# Fitting a minibinder to a Bacteroidota cytoplasmic protein

The target is a cytoplasmic protein from Bacteroidota, or possibly one domain of it.

Target sequence: MEESYDINFLKISHKGSSSHKSEILGSKLCGCFYCQQRYLPSEINEWINDINGETAICPKCGIDAVLSSEYPIEDNKFLDEMNRYWF

Starting minibinder, 68 residues: MSKQEKIEALFAKYGIPPGGFKRELMKLSDEQFEEVVAKVDATVDPESDDAAREAMKTIKAVLPELQQ

Predicted starting complex, target first:
């Protein structure tokens, strides 16, 4: 894994991890950038109320760091770079 | 001020995007939450270009200590 994502893209991507219930439920796959696990939207069983909507809680680690397929979550490098930058 | 509002104020102060540890921060007592705020305030400069990521890393580091 030798390519780096632009830091501005990592910042934009983090904004996509909250108030996103419709986006998540419409996605074919989700990924968590805290534990770096991937799963179907149907596996998400906990949501928290946020200012602008509901935010998914990762069913594997319990952190609100879940992204939809709008982001390159199938790329291990992306999840690793997100994790290393934010956590 | 509610716990949710306090969490949002902490995040806004350091420019942290919505997301990360909100569930765990909601579980803390008021005293424990203020300990998190105090640690972030002592460690992170809110004017820094890296304030948001440094605040997030500080919260990650403090939470396990409060849960022991």
């Amino acid at each position: 894994m030798e390519e780096s994502y632009d830091i501005n893209f990592l910042k934009i991507s983090h904004k996509g991890s909250s108030s996103h219930k419709s986006e998540i439920l419409g996605s074919k796959l989700c990924g968590c950038f805290y534990c770096q696990q991937r799963y179907l939207p149907s596996e998400i069983n906990e949501w928290i109320n946020d200012i602008n909507g509901e935010t998914a809680i990762c069913p594997k680690c319990g952190i609100d760091a879940v992204l939809s397929s709008e982001y390159p979550i199938e790329d291990n490098k992306f999840l690793d770079e997100m994790n290393r930058y934010w956590f | 001020m509610s716990k949710q509002e306090k969490i949002e104020a902490l995040f806004a102060k350091y420019g942290i995007p919505p997301g990360g540890f909100k569930r765990e921060l909601m579980k803390l007592s008021d005293e424990q939450f203020e300990e998190v705020v105090a640690k972030v305030d002592a460690t992170v400069d809110p004017e820094s270009d890296d304030a948001a990521r440094e605040a997030m890393k500080t919260i990650k580091a403090v939470l396990p200590e409060l849960q022991q």

The target's site includes a stretch from K11 to S18, the aromatic Y34, a partly acidic region from E46 to I57, the G62–D64 loop, and the chain's end at R84–F87.

All structures and binding outcomes here come from computation, not measurement. Each variant is built on the baseline, the best design so far, and compared with it.

## Variant 1

Is it true that Q4→M, F21→L and K22→A would impair recognition of the target? Yes, predicted recognition suffers.

Binder F21 rests against target Y34, I63 and F87, whereas leucine only grazes the site. Alanine loses K22's salt bridge to target D50, and methionine loses Q4's hydrogen bond to target N49. Any of these could contribute.

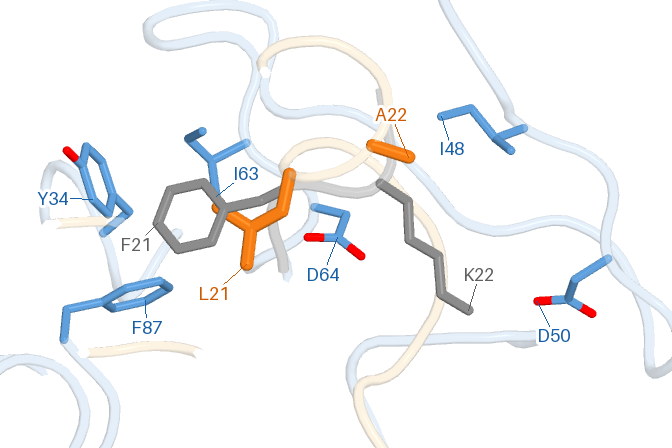
F21→L and K22→A near target Y34, D50, I63 and F87, with old side chains gray, new ones orange and target residues blue. Throughout, dashed lines are the polar contacts of just the one model drawn; the text counts only contacts that most of the models share.

## Variant 2

How does binding shift, if at all, with Q4→N, F21→N and D50→E? It is predicted to shift sharply downward.

The binder has no reliable placement, so its new contacts are unknown. Trading its F21 ring for a small polar amide is a plausible cause, though not an isolated one.

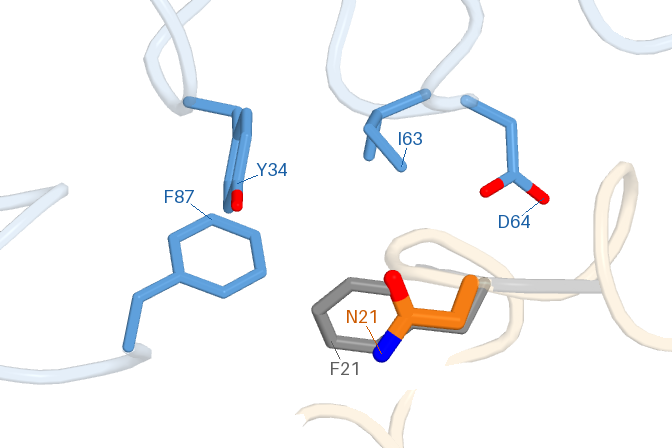
F21→N beside target Y34, I63, D64 and F87.

## Variant 3

How would you characterise binding after Q4→D, G20→Y and K57→G? Predicted binding is greatly impaired.

The complex is again uncertain. In the baseline, binder G20 bonds through its backbone to target D64, a close approach that tyrosine may disturb. Glycine at 57 may also loosen the binder's fourth helix.

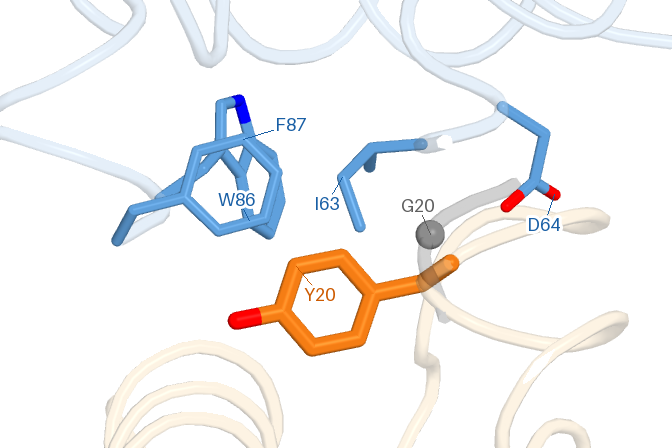
G20→Y laid onto the earlier design's pose, with target I63, D64, W86 and F87.

## Variant 4

Do K22→W and R23→F hurt or help binding? They hurt, in the prediction.

The rings still touch target I48 and I57, but the salt bridges to target D50 and E46 disappear. Nonpolar bulk seems a poor substitute for positive charge here.

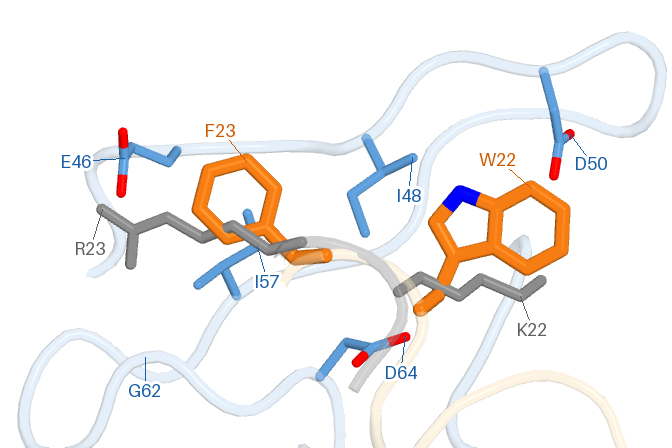
K22→W and R23→F with target E46, I48, D50 and I57.

## Variant 5

Is the variant with Q4→L and E8→H worse at binding than the baseline? No, it is predicted to be better, and becomes the baseline.

Leucine trades a hydrogen bond to target N49 for packing against target D50 and I51. Binder E8 places a negative charge near target D50, whereas histidine hydrogen-bonds to it, probably relieving repulsion.

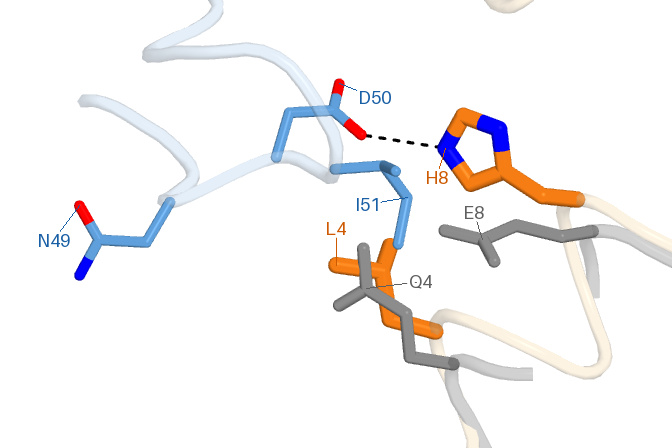
Q4→L and E8→H with target N49, D50 and I51.

## Variant 6

Do H8→M, G19→N and M56→Y make binding tighter or looser? Much looser, by prediction.

Binder N19 and Y56 add contacts, including side-chain hydrogen bonds to target H14. However, methionine cannot keep H8's bond to target D50, and binder G20 loses one bond to target D64. New contacts need not repay lost ones.

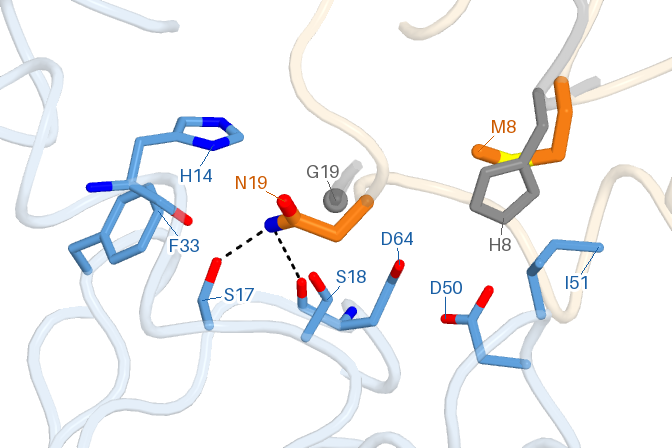
G19→N and H8→M with target H14, S17, D50 and D64.

## Variant 7

Is it true that H8→T and P17→V would impair recognition? Yes, modelled recognition declines.

Threonine drops the bond to target D50. Binder P17 nestles against target H14, K15 and W86, while valine merely brushes S18. Proline's rigid ring may help shape this binder loop.

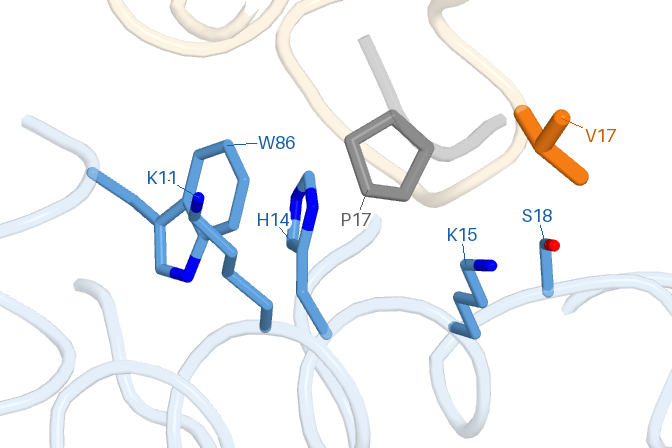
P17→V with target H14, K15, S18 and W86.

## Variant 8

Which way, if any, does binding move with G19→A and R53→P? Predicted binding moves upward, and both swaps are kept.

Alanine retains the backbone bond to target H14 and adds contact with S17. Proline still lies against target Y85 and W86, while binder K57 takes over R53's bond to the Y85 backbone. Both swaps may also usefully stiffen the binder.

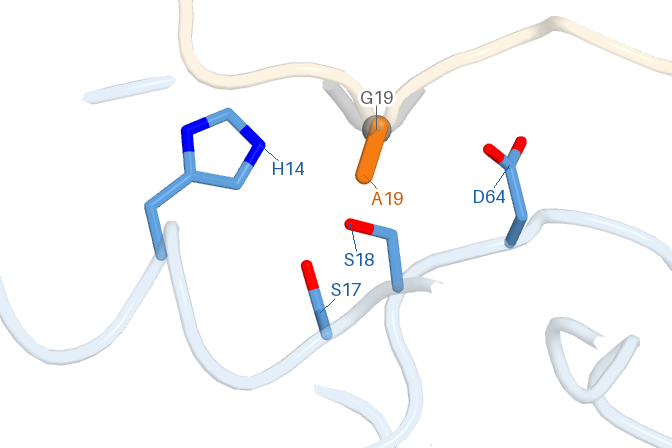
G19→A with target H14, S17, S18 and D64.

## Variant 9

What is the binding outcome of E5→D and F21→N? Computed binding is severely impaired.

No dependable complex emerges. Binder E5 hardly reaches the target in the baseline, so suspicion again falls on removing F21 from its hydrophobic surroundings.

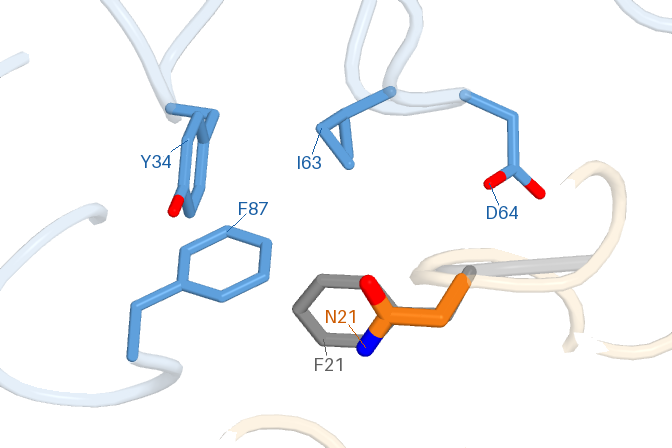
F21→N with target Y34, I63, D64 and F87.

## Variant 10

Do F11→Y, E24→Q and D50→E hurt or help? They help predicted binding, and all three join the baseline.

Glutamine removes a negative charge near target D64 and bonds to the backbone of target G62. Binder E50, longer than aspartate, reaches target Y85 with a hydrogen bond. Binder position 11 makes no lasting contact either way.

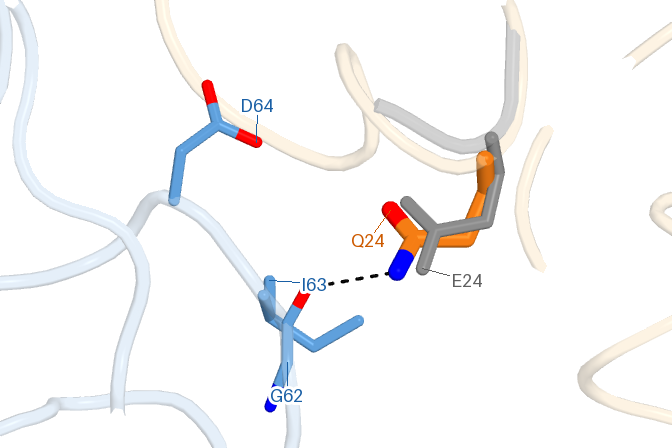
E24→Q with target G62, I63 and D64.

## Variant 11

Do L4→K, Q24→R and P53→K leave binding worse than the baseline's? Yes, predicted binding is far worse.

Binder K4 bonds to target N49 but gives up packing against D50, and R24 bonds to target C61 instead of G62. Binder H8 and E50 also lose their hydrogen bonds. Extra positive charge apparently does not suit every position.

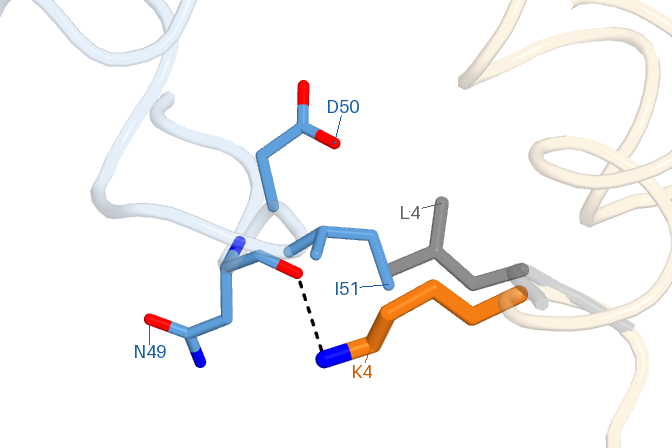
L4→K with target N49, D50 and I51.

## Variant 12

With H8→E and K60→A, does the binder hold more tightly or more loosely? It is expected to hold far more loosely.

Glutamate puts a like charge back beside target D50. Alanine loses all of binder K60's contacts with target Y34 and F87. Two separate patches probably suffer at once.

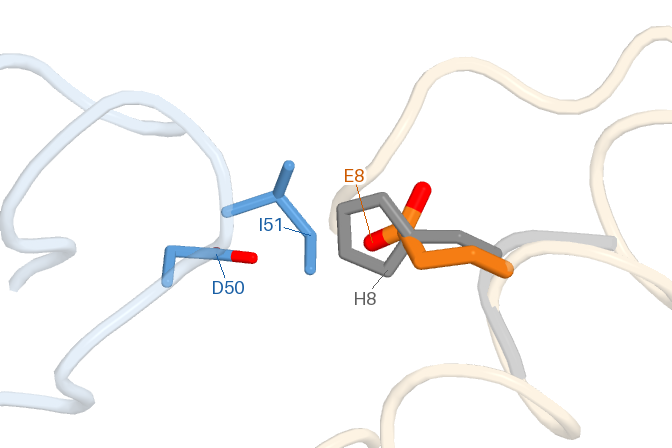
H8→E with target D50 and I51.

## Variant 13

Is it true that G20→N and Q24→L would impair recognition? Yes, computed recognition weakens.

Asparagine keeps the bonds to target D64 and adds contacts with H14, F33 and F87. Yet binder P17, A19 and K22 each lose an interaction, suggesting a displaced loop. Leucine also forfeits the bond to target G62.

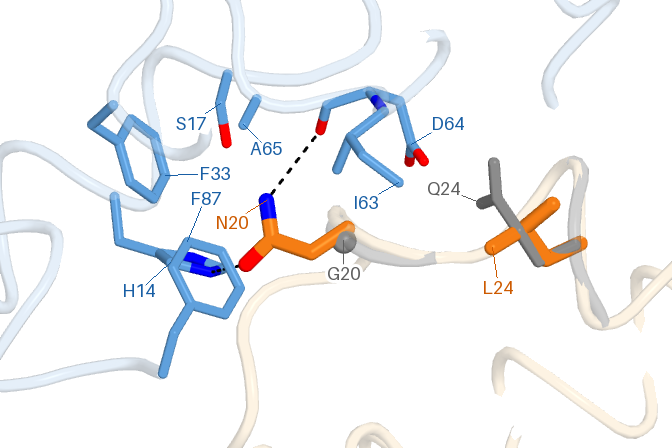
G20→N and Q24→L with target H14, F33, I63 and D64.

## Variant 14

How, if at all, do P17→R and F21→R shift binding? Predicted binding falls steeply.

The binder cannot be placed with confidence. Both swaps put long, charged chains where rings lie against the target, which probably spoils the loop's fit.

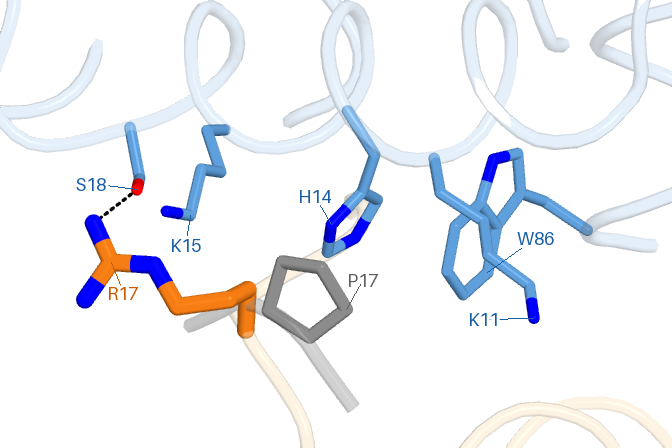
P17→R with target K11, H14, K15 and W86.

## Variant 15

How would you describe binding with P17→R and K22→N? Modelled binding is greatly impaired.

Arginine only skims target H14, K15 and S18. Asparagine hydrogen-bonds to target D64 but, being neutral, cannot replace the salt bridge to target D50. Binder L4 loses its packing too.

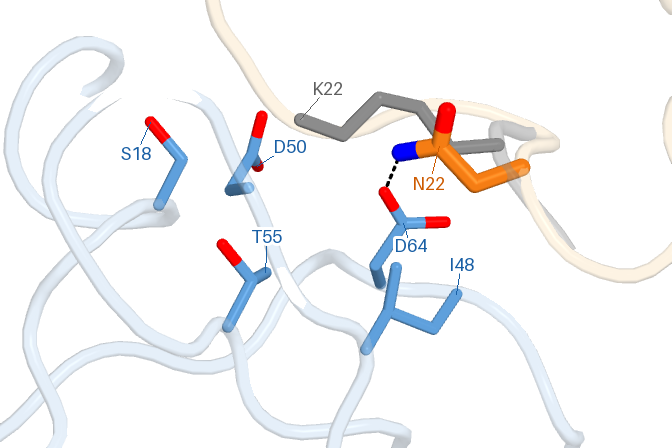
K22→N with target I48, D50 and D64.

## Variant 16

Do H8→Q, A19→G and P53→R hurt or help? They hurt predicted binding.

Glutamine preserves histidine's contacts, which points toward the other swaps, both reversals of variant 8. Glycine gives up target S17, arginine misses target W86, and binder E50 and K57 lose their bonds to target Y85.

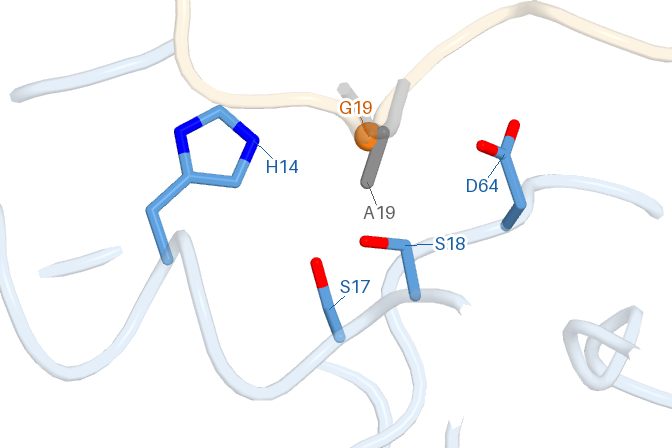
A19→G with target H14, S17, S18 and D64.

## Variant 17

Is binding with P17→V and K60→E worse than the baseline's? Yes, it is predicted to be much worse.

Valine touches target H14 and K15 but not W86. Glutamate bonds to target Y34 but abandons F87. Both swaps thus withdraw from the target's aromatic end, a plausible reason for the decline.

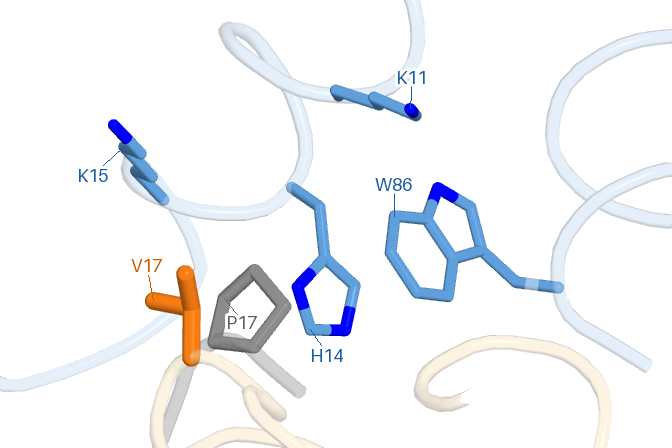
P17→V with target K11, H14, K15 and W86.

## Variant 18

Do P64→A and Q67→N tighten or loosen binding? They tighten predicted binding, and both are carried forward.

Neither binder position steadily touches the target before or after, so contacts do not explain the gain. Removing a proline may let the fourth helix form more regularly.

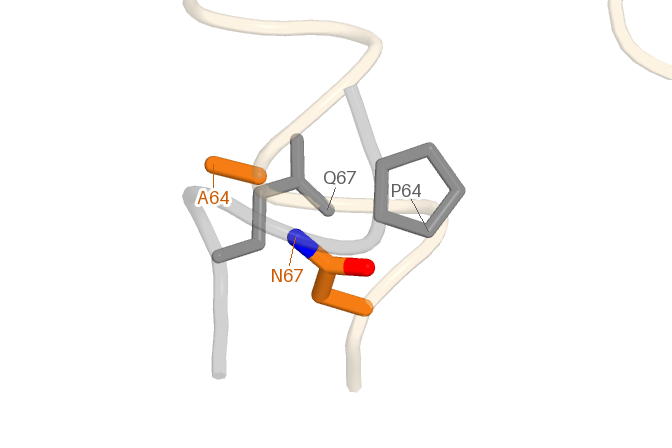
P64→A and Q67→N, with the old binder laid onto the new pose and no target residue close enough to draw.

## Variant 19

Is it true that E50→L and K57→V would impair recognition? Yes, predicted recognition drops.

Leucine cannot keep binder E50's hydrogen bond to target Y85. Valine still meets target F87, but loses lysine's contact with W86 and its bonds to the R84 and Y85 backbones. This edge seems to suit long polar side chains.

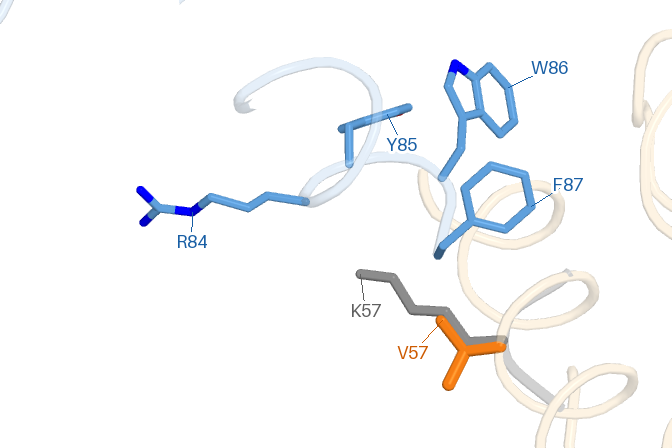
K57→V with target R84, Y85, W86 and F87.

## What the target wants

The best design is variant 18, predicted to bind far better than the start, with a confidently modelled interface. It carries Q4→L, E8→H, F11→Y, G19→A, E24→Q, D50→E, R53→P, P64→A and Q67→N.

Final sequence: MSKLEKIHALYAKYGIPPAGFKRQLMKLSDEQFEEVVAKVDATVDPESDEAAPEAMKTIKAVLAELNQ

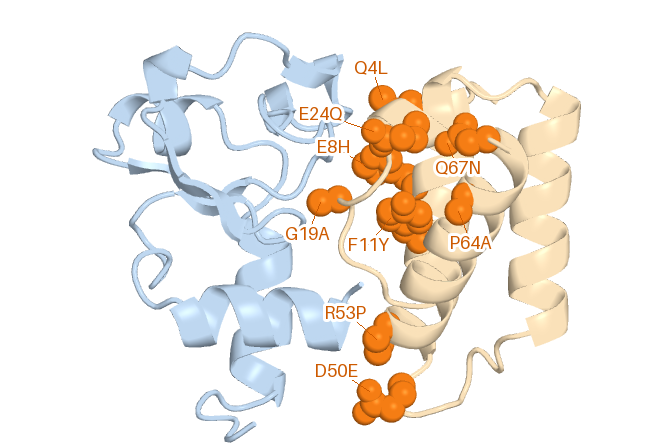
The final complex, with the target pale blue, the binder pale orange and side chains that differ from the start as orange spheres.

Because the swaps come in groups, each preference is an inference. At the centre, the predictions favor a binder loop with proline at 17 against target H14, K15 and W86, small residues at 19 and 20, and phenylalanine at 21 against target Y34, I63 and F87.

Facing the target's acidic residues, they favor binder K22 and R23 for salt bridges, leucine at 4 for packing, and neutral hydrogen-bonding side chains at 8 and 24. Along the target's aromatic end, they favor binder P53 and M56 for packing, with E50, K57 and K60 supplying hydrogen bonds.

They disfavor negative charge beside target D50 or D64, bulk at binder positions 19 and 20, indiscriminate positive charge, and the loss of the loop's rings or the binder's hydrogen-bonding lysines.